# Designing a nanobody against a gp18 plug-domain protein

The target was a cyanophage baseplate Pam3 plug gp18 domain-containing protein from Halobacteriales.

Target sequence: MTVETIPIPTEKAKRKEPIRLETTELDAWPGHRFEIRFDWNGQLDRWVLRLTHVETGREFVRAPACLMREYALDPYVTFVLFDPANQAERVTPENLGDGVELGVFPGPGGGS

Starting nanobody, numbered sequentially along the chain: QVQLQESGGGLVQAGGSLRLSCTTSGLTPLIDVVSWFRQAPGEEREFVGAIRLSDGSTDYADSVKGRFTISRDNAKNTFYLQMNSLKTEDTAVYYCAARLVRRGSTSEQYGYWGQGTQVTVSS

The predicted pose of the binder on its target:
Amino acid sequence: MTVETIPIPTEKAKRKEPIRLETTELDAWPGHRFEIRFDWNGQLDRWVLRLTHVETGREFVRAPACLMREYALDPYVTFVLFDPANQAERVTPENLGDGVELGVFPGPGGGS
Amino acid sequence: QVQLQESGGGLVQAGGSLRLSCTTSGLTPLIDVVSWFRQAPGEEREFVGAIRLSDGSTDYADSVKGRFTISRDNAKNTFYLQMNSLKTEDTAVYYCAARLVRRGSTSEQYGYWGQGTQVTVSS
Repeated sequence: MTVETIPIPTEKAKRKEPIRLETTELDAWPGHRFEIRFDWNGQLDRWVLRLTHVETGREFVRAPACLMREYALDPYVTFVLFDPANQAERVTPENLGDGVELGVFPGPGGGS
Repeated sequence: QVQLQESGGGLVQAGGSLRLSCTTSGLTPLIDVVSWFRQAPGEEREFVGAIRLSDGSTDYADSVKGRFTISRDNAKNTFYLQMNSLKTEDTAVYYCAARLVRRGSTSEQYGYWGQGTQVTVSS
């Protein structure tokens, strides 16, 4: 099982600007693409994460961006935000993409 | 969460053998390297050995090379430290630790640790 990490534009994150990413060829689920959106909510003092399967247009996730939470896009993939150093308490504009990583791995469907 | 739990510690006579286990749970797909460390009373924590999950390669401290072997149970999230030809100076609390995947980093930082298991080698 291989976890792939998705690069995040750290300067946009620090400025609390909307982040829009689309995956390319993932080993976790070949032939499928996923749109990843981060939007800063100043009232909540939190990033909001949105995850969409591009080919179907289905939005699977719209939730606060939390560390070590599995964001399942069944049966395709699971995304997770994590801190390899285990020092961060939450996802912030300062650490998103810079200490906090976004990872993706196969969902229950096993990439088939 | 990534969690690690050691087991298998105990009392053994010099020249004997002991096998420690480290069971990983939670978001285990994130783990890149599992390592063993040890700490004797009044001393700094010491690297013992490591296994990289991607290719199974291992590395050991000079003090244990040829005596200690790290292996992985393919059917489980369990890692073993086989300790042979034990010496009294091997007496310590043994910890397993995990390093998670990260982008382009060569950091040796281990963010996730077990609670430790005591190994006591008597003469």

All structures and binding effects here were computed, and none was measured.

## Arg103, Arg102 and other loop contacts

With R103K/Y112Q introduced, the predicted verdict for binding was severe impairment. In the parent (the best design so far), both residues sat in the binder's CDR3 loop. Arg103 lay against the target's Thr5, Pro7 and Glu101, while Tyr112 covered the target's Met68, Pro84 and Asn86 and hydrogen-bonded to the Asp83 backbone. The mutant could not be placed reliably. Losing the aromatic ring may have been costly, but the two mutations could not be separated.

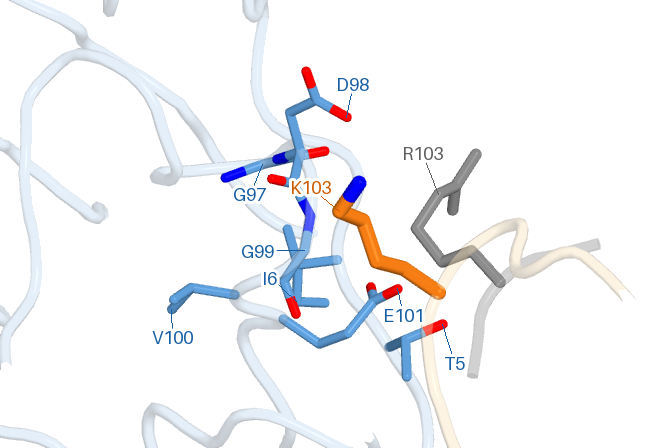
R103K laid onto the parent's pose near the target's Thr5 and Glu101, with the old side chain gray, the new one orange and target residues blue. These views use one predicted model apiece and draw its polar contacts as dashes; the text goes by what most predictions agree on, which may be fewer bonds.

Against the target, L27R/R102K made for a much worse predicted binder. The binder's Leu27, in CDR1, had touched the target's Met68 and Glu70, and its Arg102, in CDR3, had rested on the target's Pro84. Arginine might seem a natural partner for Glu70, but it also brings charge to a greasy methionine. No dependable complex emerged, and either change could have been responsible.

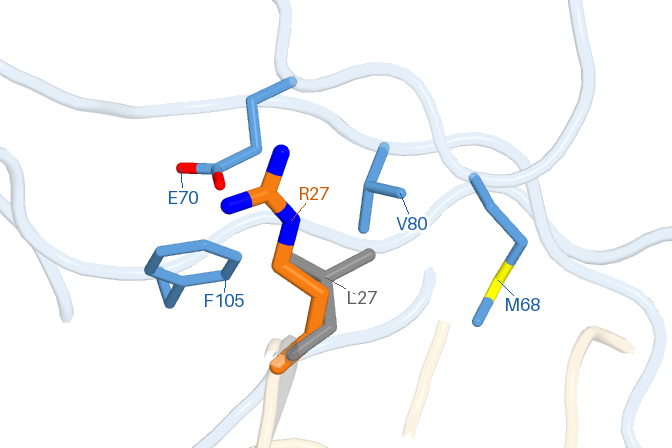
L27R laid onto the parent's pose beside the target's Met68 and Glu70.

What happened to predicted binding with R103S was that it went down. Serine kept the backbone hydrogen bond to the target's Glu101 and added one from its hydroxyl, but gave up arginine's packing against Thr5, Pro7 and Glu101. The binder's Gln109 also left the target's Ala85. In this parent, a small polar group apparently could not make up for the lost surface.

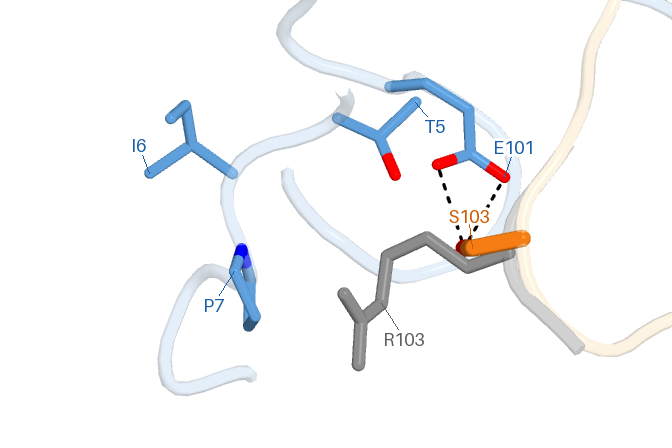
R103S with the target's Thr5, Pro7 and Glu101.

When R102Y was introduced, the computed verdict was weaker binding. The binder's new tyrosine sat on the target's Pro84, just as arginine had, so the contacts did not explain the drop. Aromatic rings often stack well on proline, but arginine's charge or flexibility may have mattered more here.

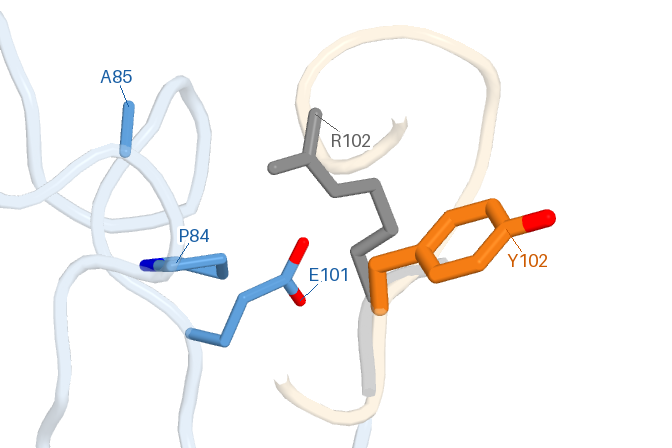
R102Y beside the target's Pro84, Ala85 and Glu101.

R103Q made for a worse binder in the prediction. Glutamine preserved more of arginine's role than serine had: it packed against the target's Thr5 and Glu101, kept the backbone bond to Glu101 and added a hydrogen bond to Thr5. It no longer reached Pro7, however, and carried no positive charge to complement the glutamate. Either shortfall could have outweighed the new bond.

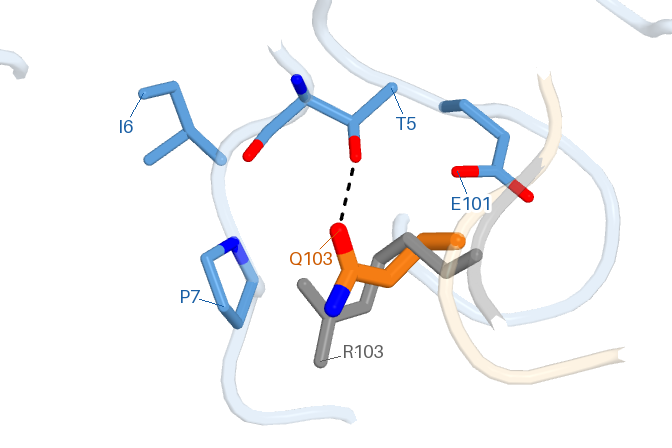
R103Q among the target's Thr5, Pro7 and Glu101.

## CDR3 around the target's Phe82 and Pro84

Under L100I, predicted binding fell sharply. The binder's Leu100 had nestled against the target's Phe82 and Pro84, whereas the isoleucine mutant found no trustworthy pose. The two side chains are equally large and similarly hydrophobic, but isoleucine branches right next to the backbone. That suggested the site was sensitive to shape, or that the branch disturbed the loop.

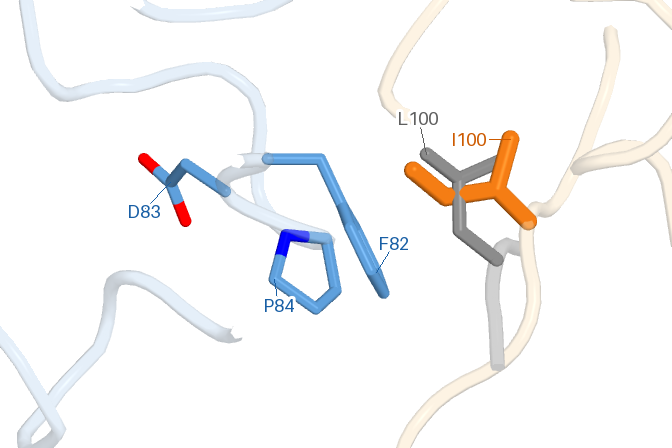
L100I next to the target's Phe82, Asp83 and Pro84.

With R103Y/Y112N in place, the verdict was a large predicted loss of binding. The binder's arginine beside the target's Thr5 and Glu101 became a stiff, neutral ring, and its tyrosine over Met68 and Pro84 became a short amide. The complex was too uncertain to read. Both mutants that replaced Tyr112 fared badly, though both also replaced Arg103.

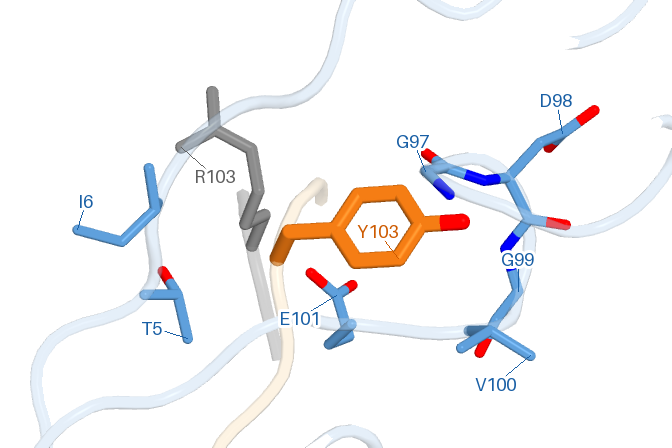
R103Y laid onto the parent's pose near the target's Thr5, Ile6 and Glu101.

Against this target, V101I/R102G was expected to be a poorer binder. Isoleucine touched the target's Val3 and Phe82 as valine had, but glycine only grazed Pro84 and Glu101. The binder's Arg103 also stopped packing against Glu101, and its framework residue Val2 left Met68. Glycine removes a side chain and loosens the backbone, making it a plausible culprit, although it was not tested alone.

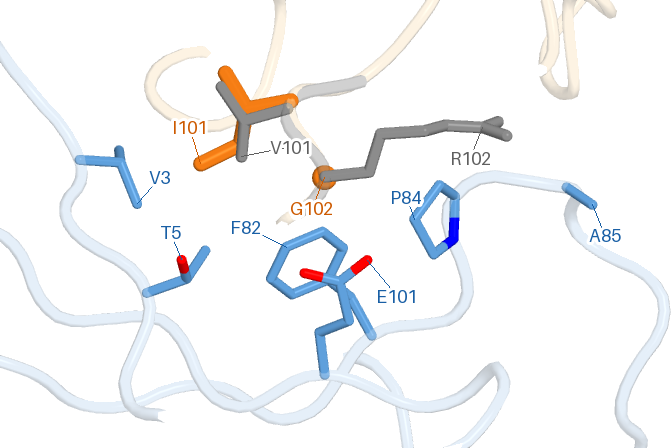
V101I/R102G with the target's Val3, Phe82, Pro84 and Glu101.

## CDR1 and the flanks of CDR3

What L30I did to computed binding was to lower it. The binder's Leu30 had fitted into a hydrophobic patch formed by the target's Val3, Met68, Val80 and Phe82. Isoleucine kept most of this but missed Val80, which the binder's Leu27 picked up, and the binder's Val101 lost touch with Phe82. Moving the branch seemed to rearrange the shared packing for the worse.

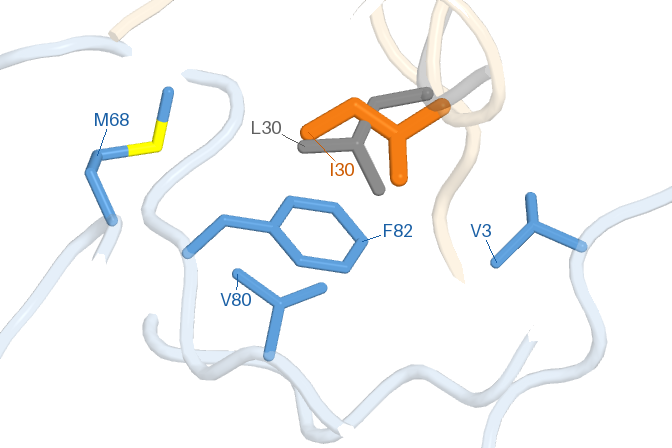
L30I among the target's Val3, Met68, Val80 and Phe82.

Once G111D was introduced, the modelled verdict was heavily impaired binding. The binder's Gly111, in CDR3, had hydrogen-bonded through its backbone to the target's Asn86. The mutant had no credible placement. Glycine permits close approaches and unusual backbone angles, so aspartate may have crowded the site or bent the loop.

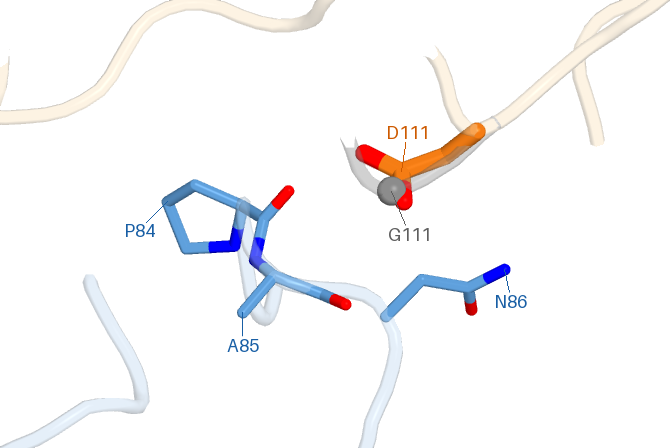
G111D by the target's Pro84, Ala85 and Asn86.

P29T made for an essentially unchanged binder, as predicted by the calculations. The binder's Pro29, in CDR1, had touched the target's Met1 and Phe105. Threonine kept Phe105 and traded Met1 for Val3, while the binder's Leu30 slipped off Val80. The changes appeared to balance, suggesting that proline's ring was dispensable here.

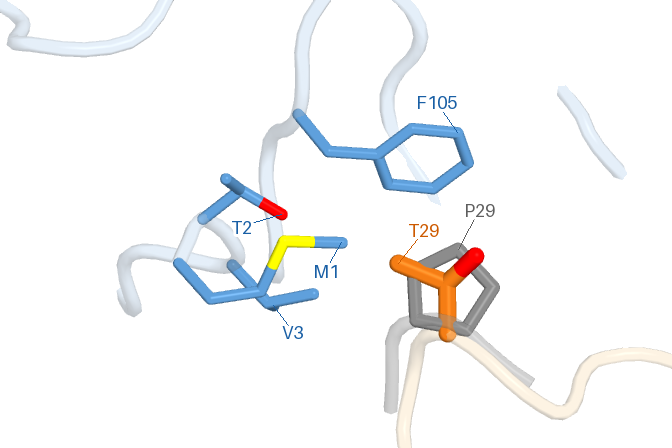
P29T near the target's Met1, Val3 and Phe105.

With L100F/R102K, predicted binding went down. Phenylalanine retained leucine's contacts with the target's Phe82 and Pro84 and extended to Met68, which the binder's Val2 then no longer touched. Lysine stayed on Pro84 in arginine's place. The wider reach brought no net benefit, but whether the ring or the lysine was at fault remained open.

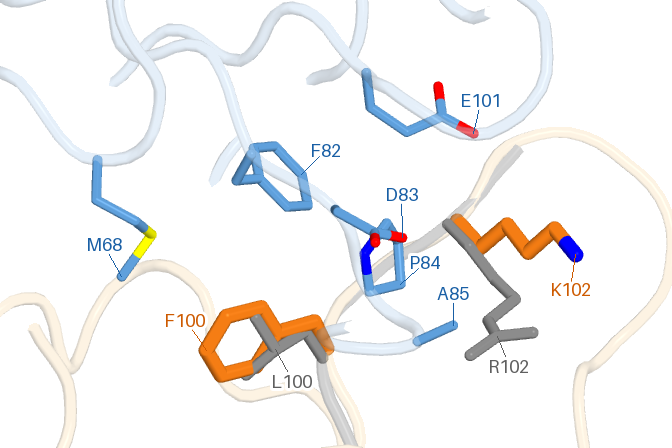
L100F/R102K with the target's Met68, Phe82 and Pro84.

When P29I/Q109E was introduced, the predicted verdict for binding was improvement, and this mutant became the parent. Isoleucine packed against the target's Val3 and Phe105, where proline had met Met1 and Phe105. In CDR3, glutamate rested on the target's Ala85 as glutamine had. The binder's Val2 lost Met68, and its Leu30 lost Val80. Threonine had found the same partners at position 29 without a gain, so isoleucine's larger, wholly nonpolar surface may have helped. The added negative charge could also have contributed.

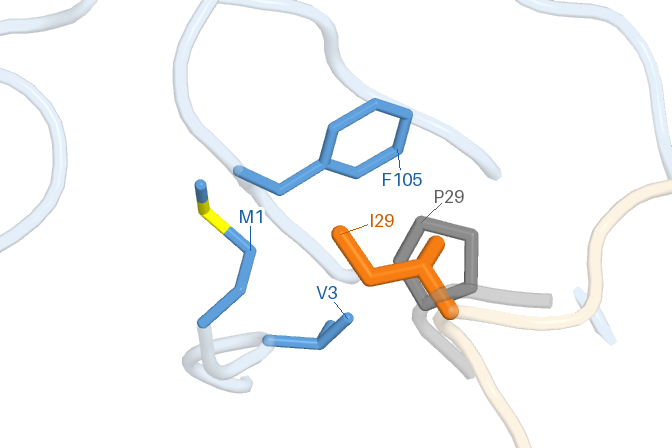
P29I against the target's Met1, Val3 and Phe105.

Compared with this new parent, L27N/R103E made for a far weaker predicted binder. Asparagine replaced the leucine lying on the target's Met68 and Glu70, and glutamate replaced the arginine next to the target's Glu101. No binding geometry could be trusted. Lost hydrophobic contact and repulsion between like charges were both reasonable explanations.

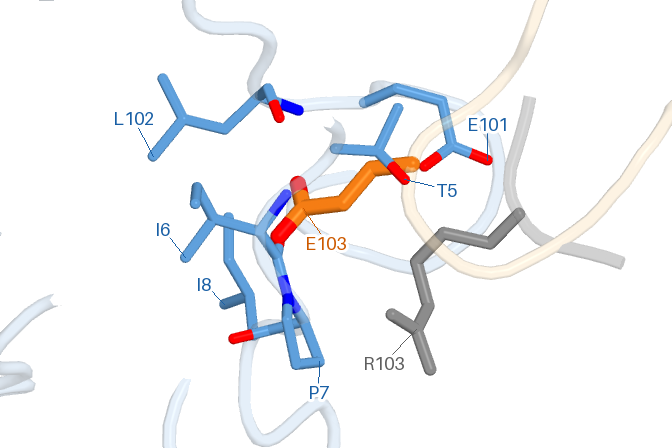
R103E laid onto the parent's pose near the target's Thr5, Pro7 and Glu101.

## The CDR3 backbone and its surroundings

What happened to predicted binding with V101P was that it went up, and the mutation was carried forward with P29I/Q109E. Proline kept valine's contact with the target's Phe82 but let go of Val3. The gains appeared elsewhere in the binder: Arg102 hydrogen-bonded to the backbone of the target's Gly99, Arg103 did so to the backbone of Thr5, and Leu30 regained Val80. Proline restricts backbone rotation, so it probably held the loop in a shape that positioned its neighbours well.

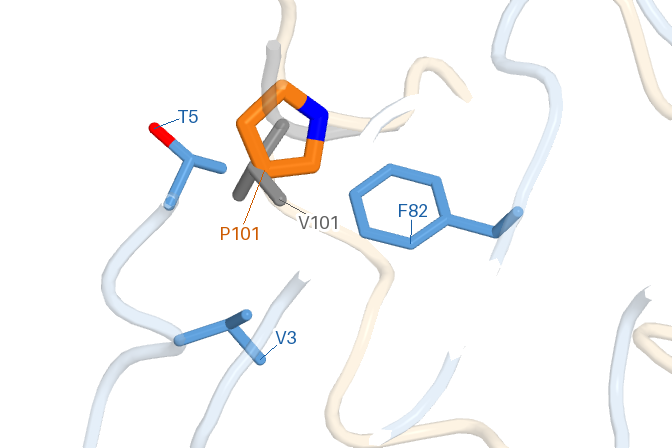
V101P beside the target's Val3, Thr5 and Phe82.

With R103S introduced into this parent, the computed verdict was little change, and arginine stayed. Serine lost the packing against the target's Thr5, Pro7 and Glu101 and the bond to the Thr5 backbone. It still hydrogen-bonded to Thr5 and Glu101 and kept its own backbone bond to Glu101. The binder's Arg102 now packed against Glu101, while its Leu30 lost Val80. The same mutation had been harmful earlier, so the reshaped loop may have depended less on a long side chain here.

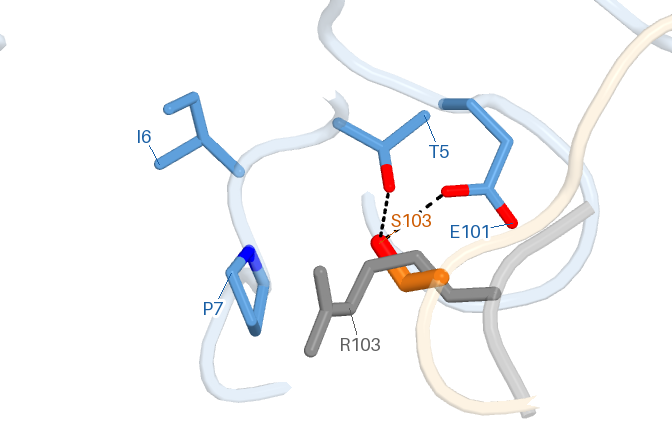
R103S in the Pro101 parent, with the target's Thr5, Pro7 and Glu101.

R52K made for a binder of about the same predicted strength and was not kept. Neither arginine nor lysine at this CDR2 position made lasting contact with the target. A swap that preserved charge away from the interface presumably had little to disturb.

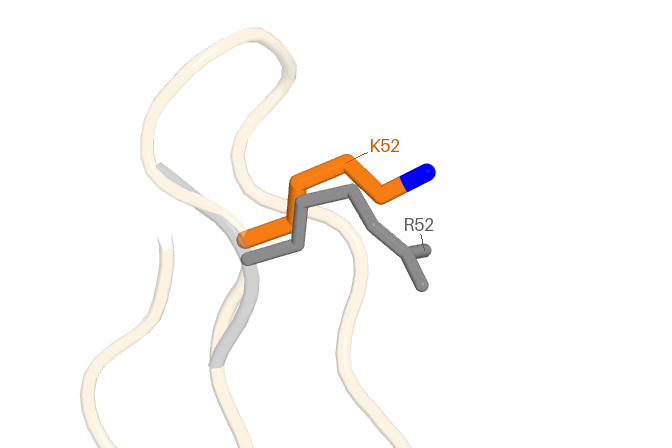
R52K, with no target residue close enough to be drawn.

Predicted binding dropped steeply with P101L/G111Y, and the mutant had no reliable pose. The binder's Pro101 had packed against the target's Phe82, and by this stage its Gly111 made backbone hydrogen bonds to Pro84 as well as Asn86. Leucine removed the proline's constraint, while tyrosine added bulk where backbones met. The result echoed G111D, though leucine may have shared the blame.

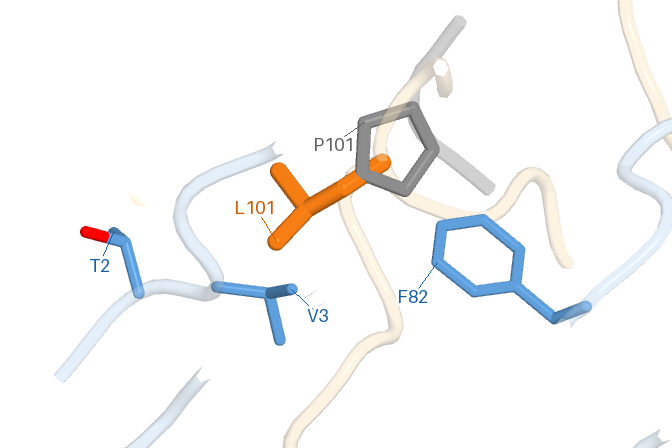
P101L laid onto the parent's pose near the target's Val3 and Phe82.

## What the target wants

The best design carried P29I/V101P/Q109E and was predicted to bind far better than the starting nanobody, with a confidently modelled interface. In that model, the binder's Ile29 also reached the target's Met1, and its Arg102 formed a salt bridge with Asp83.

Final sequence: QVQLQESGGGLVQAGGSLRLSCTTSGLTILIDVVSWFRQAPGEEREFVGAIRLSDGSTDYADSVKGRFTISRDNAKNTFYLQMNSLKTEDTAVYYCAARLPRRGSTSEEYGYWGQGTQVTVSS

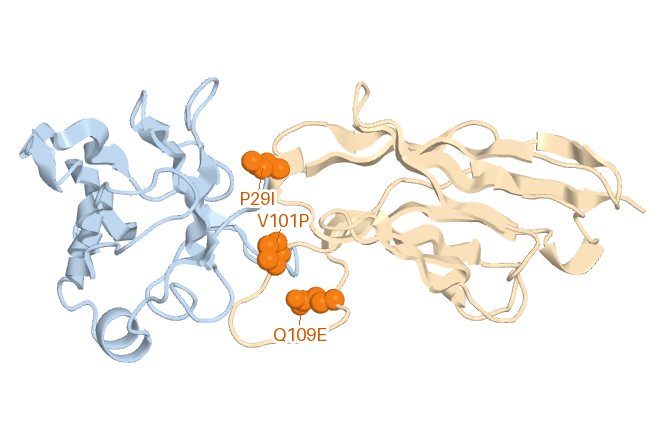
The whole final complex, with the target pale blue, the binder pale orange and the side chains that differ from the start shown as orange spheres.

The predictions favored hydrophobic side chains of the right shape over the target's Val3, Met68, Val80, Phe82, Pro84 and Phe105. On the binder, that meant leucine at 30 and 100, where even isoleucine was costly. Leu27 and Tyr112 also looked worth keeping, although they were only replaced in double mutants. Isoleucine at 29 and glutamate at 109 were favored as a pair.

In CDR3, the predictions favored proline at 101, apparently to set the loop's shape, followed by arginines that reached the target's Asp83, Gly99, Thr5 and Glu101. Position 103 accepted serine in the final design but not in the starting one, so a mutation's value depended on its neighbours. Position 111 was best left as glycine, with its backbone close to the target's Pro84 and Asn86.

The models argued against a side chain at 111, branching next to the backbone at 30 or 100, and tyrosine at 102. More tentatively, they disfavored polar residues at 27, small amides at 112 and a negative charge facing the target's Glu101.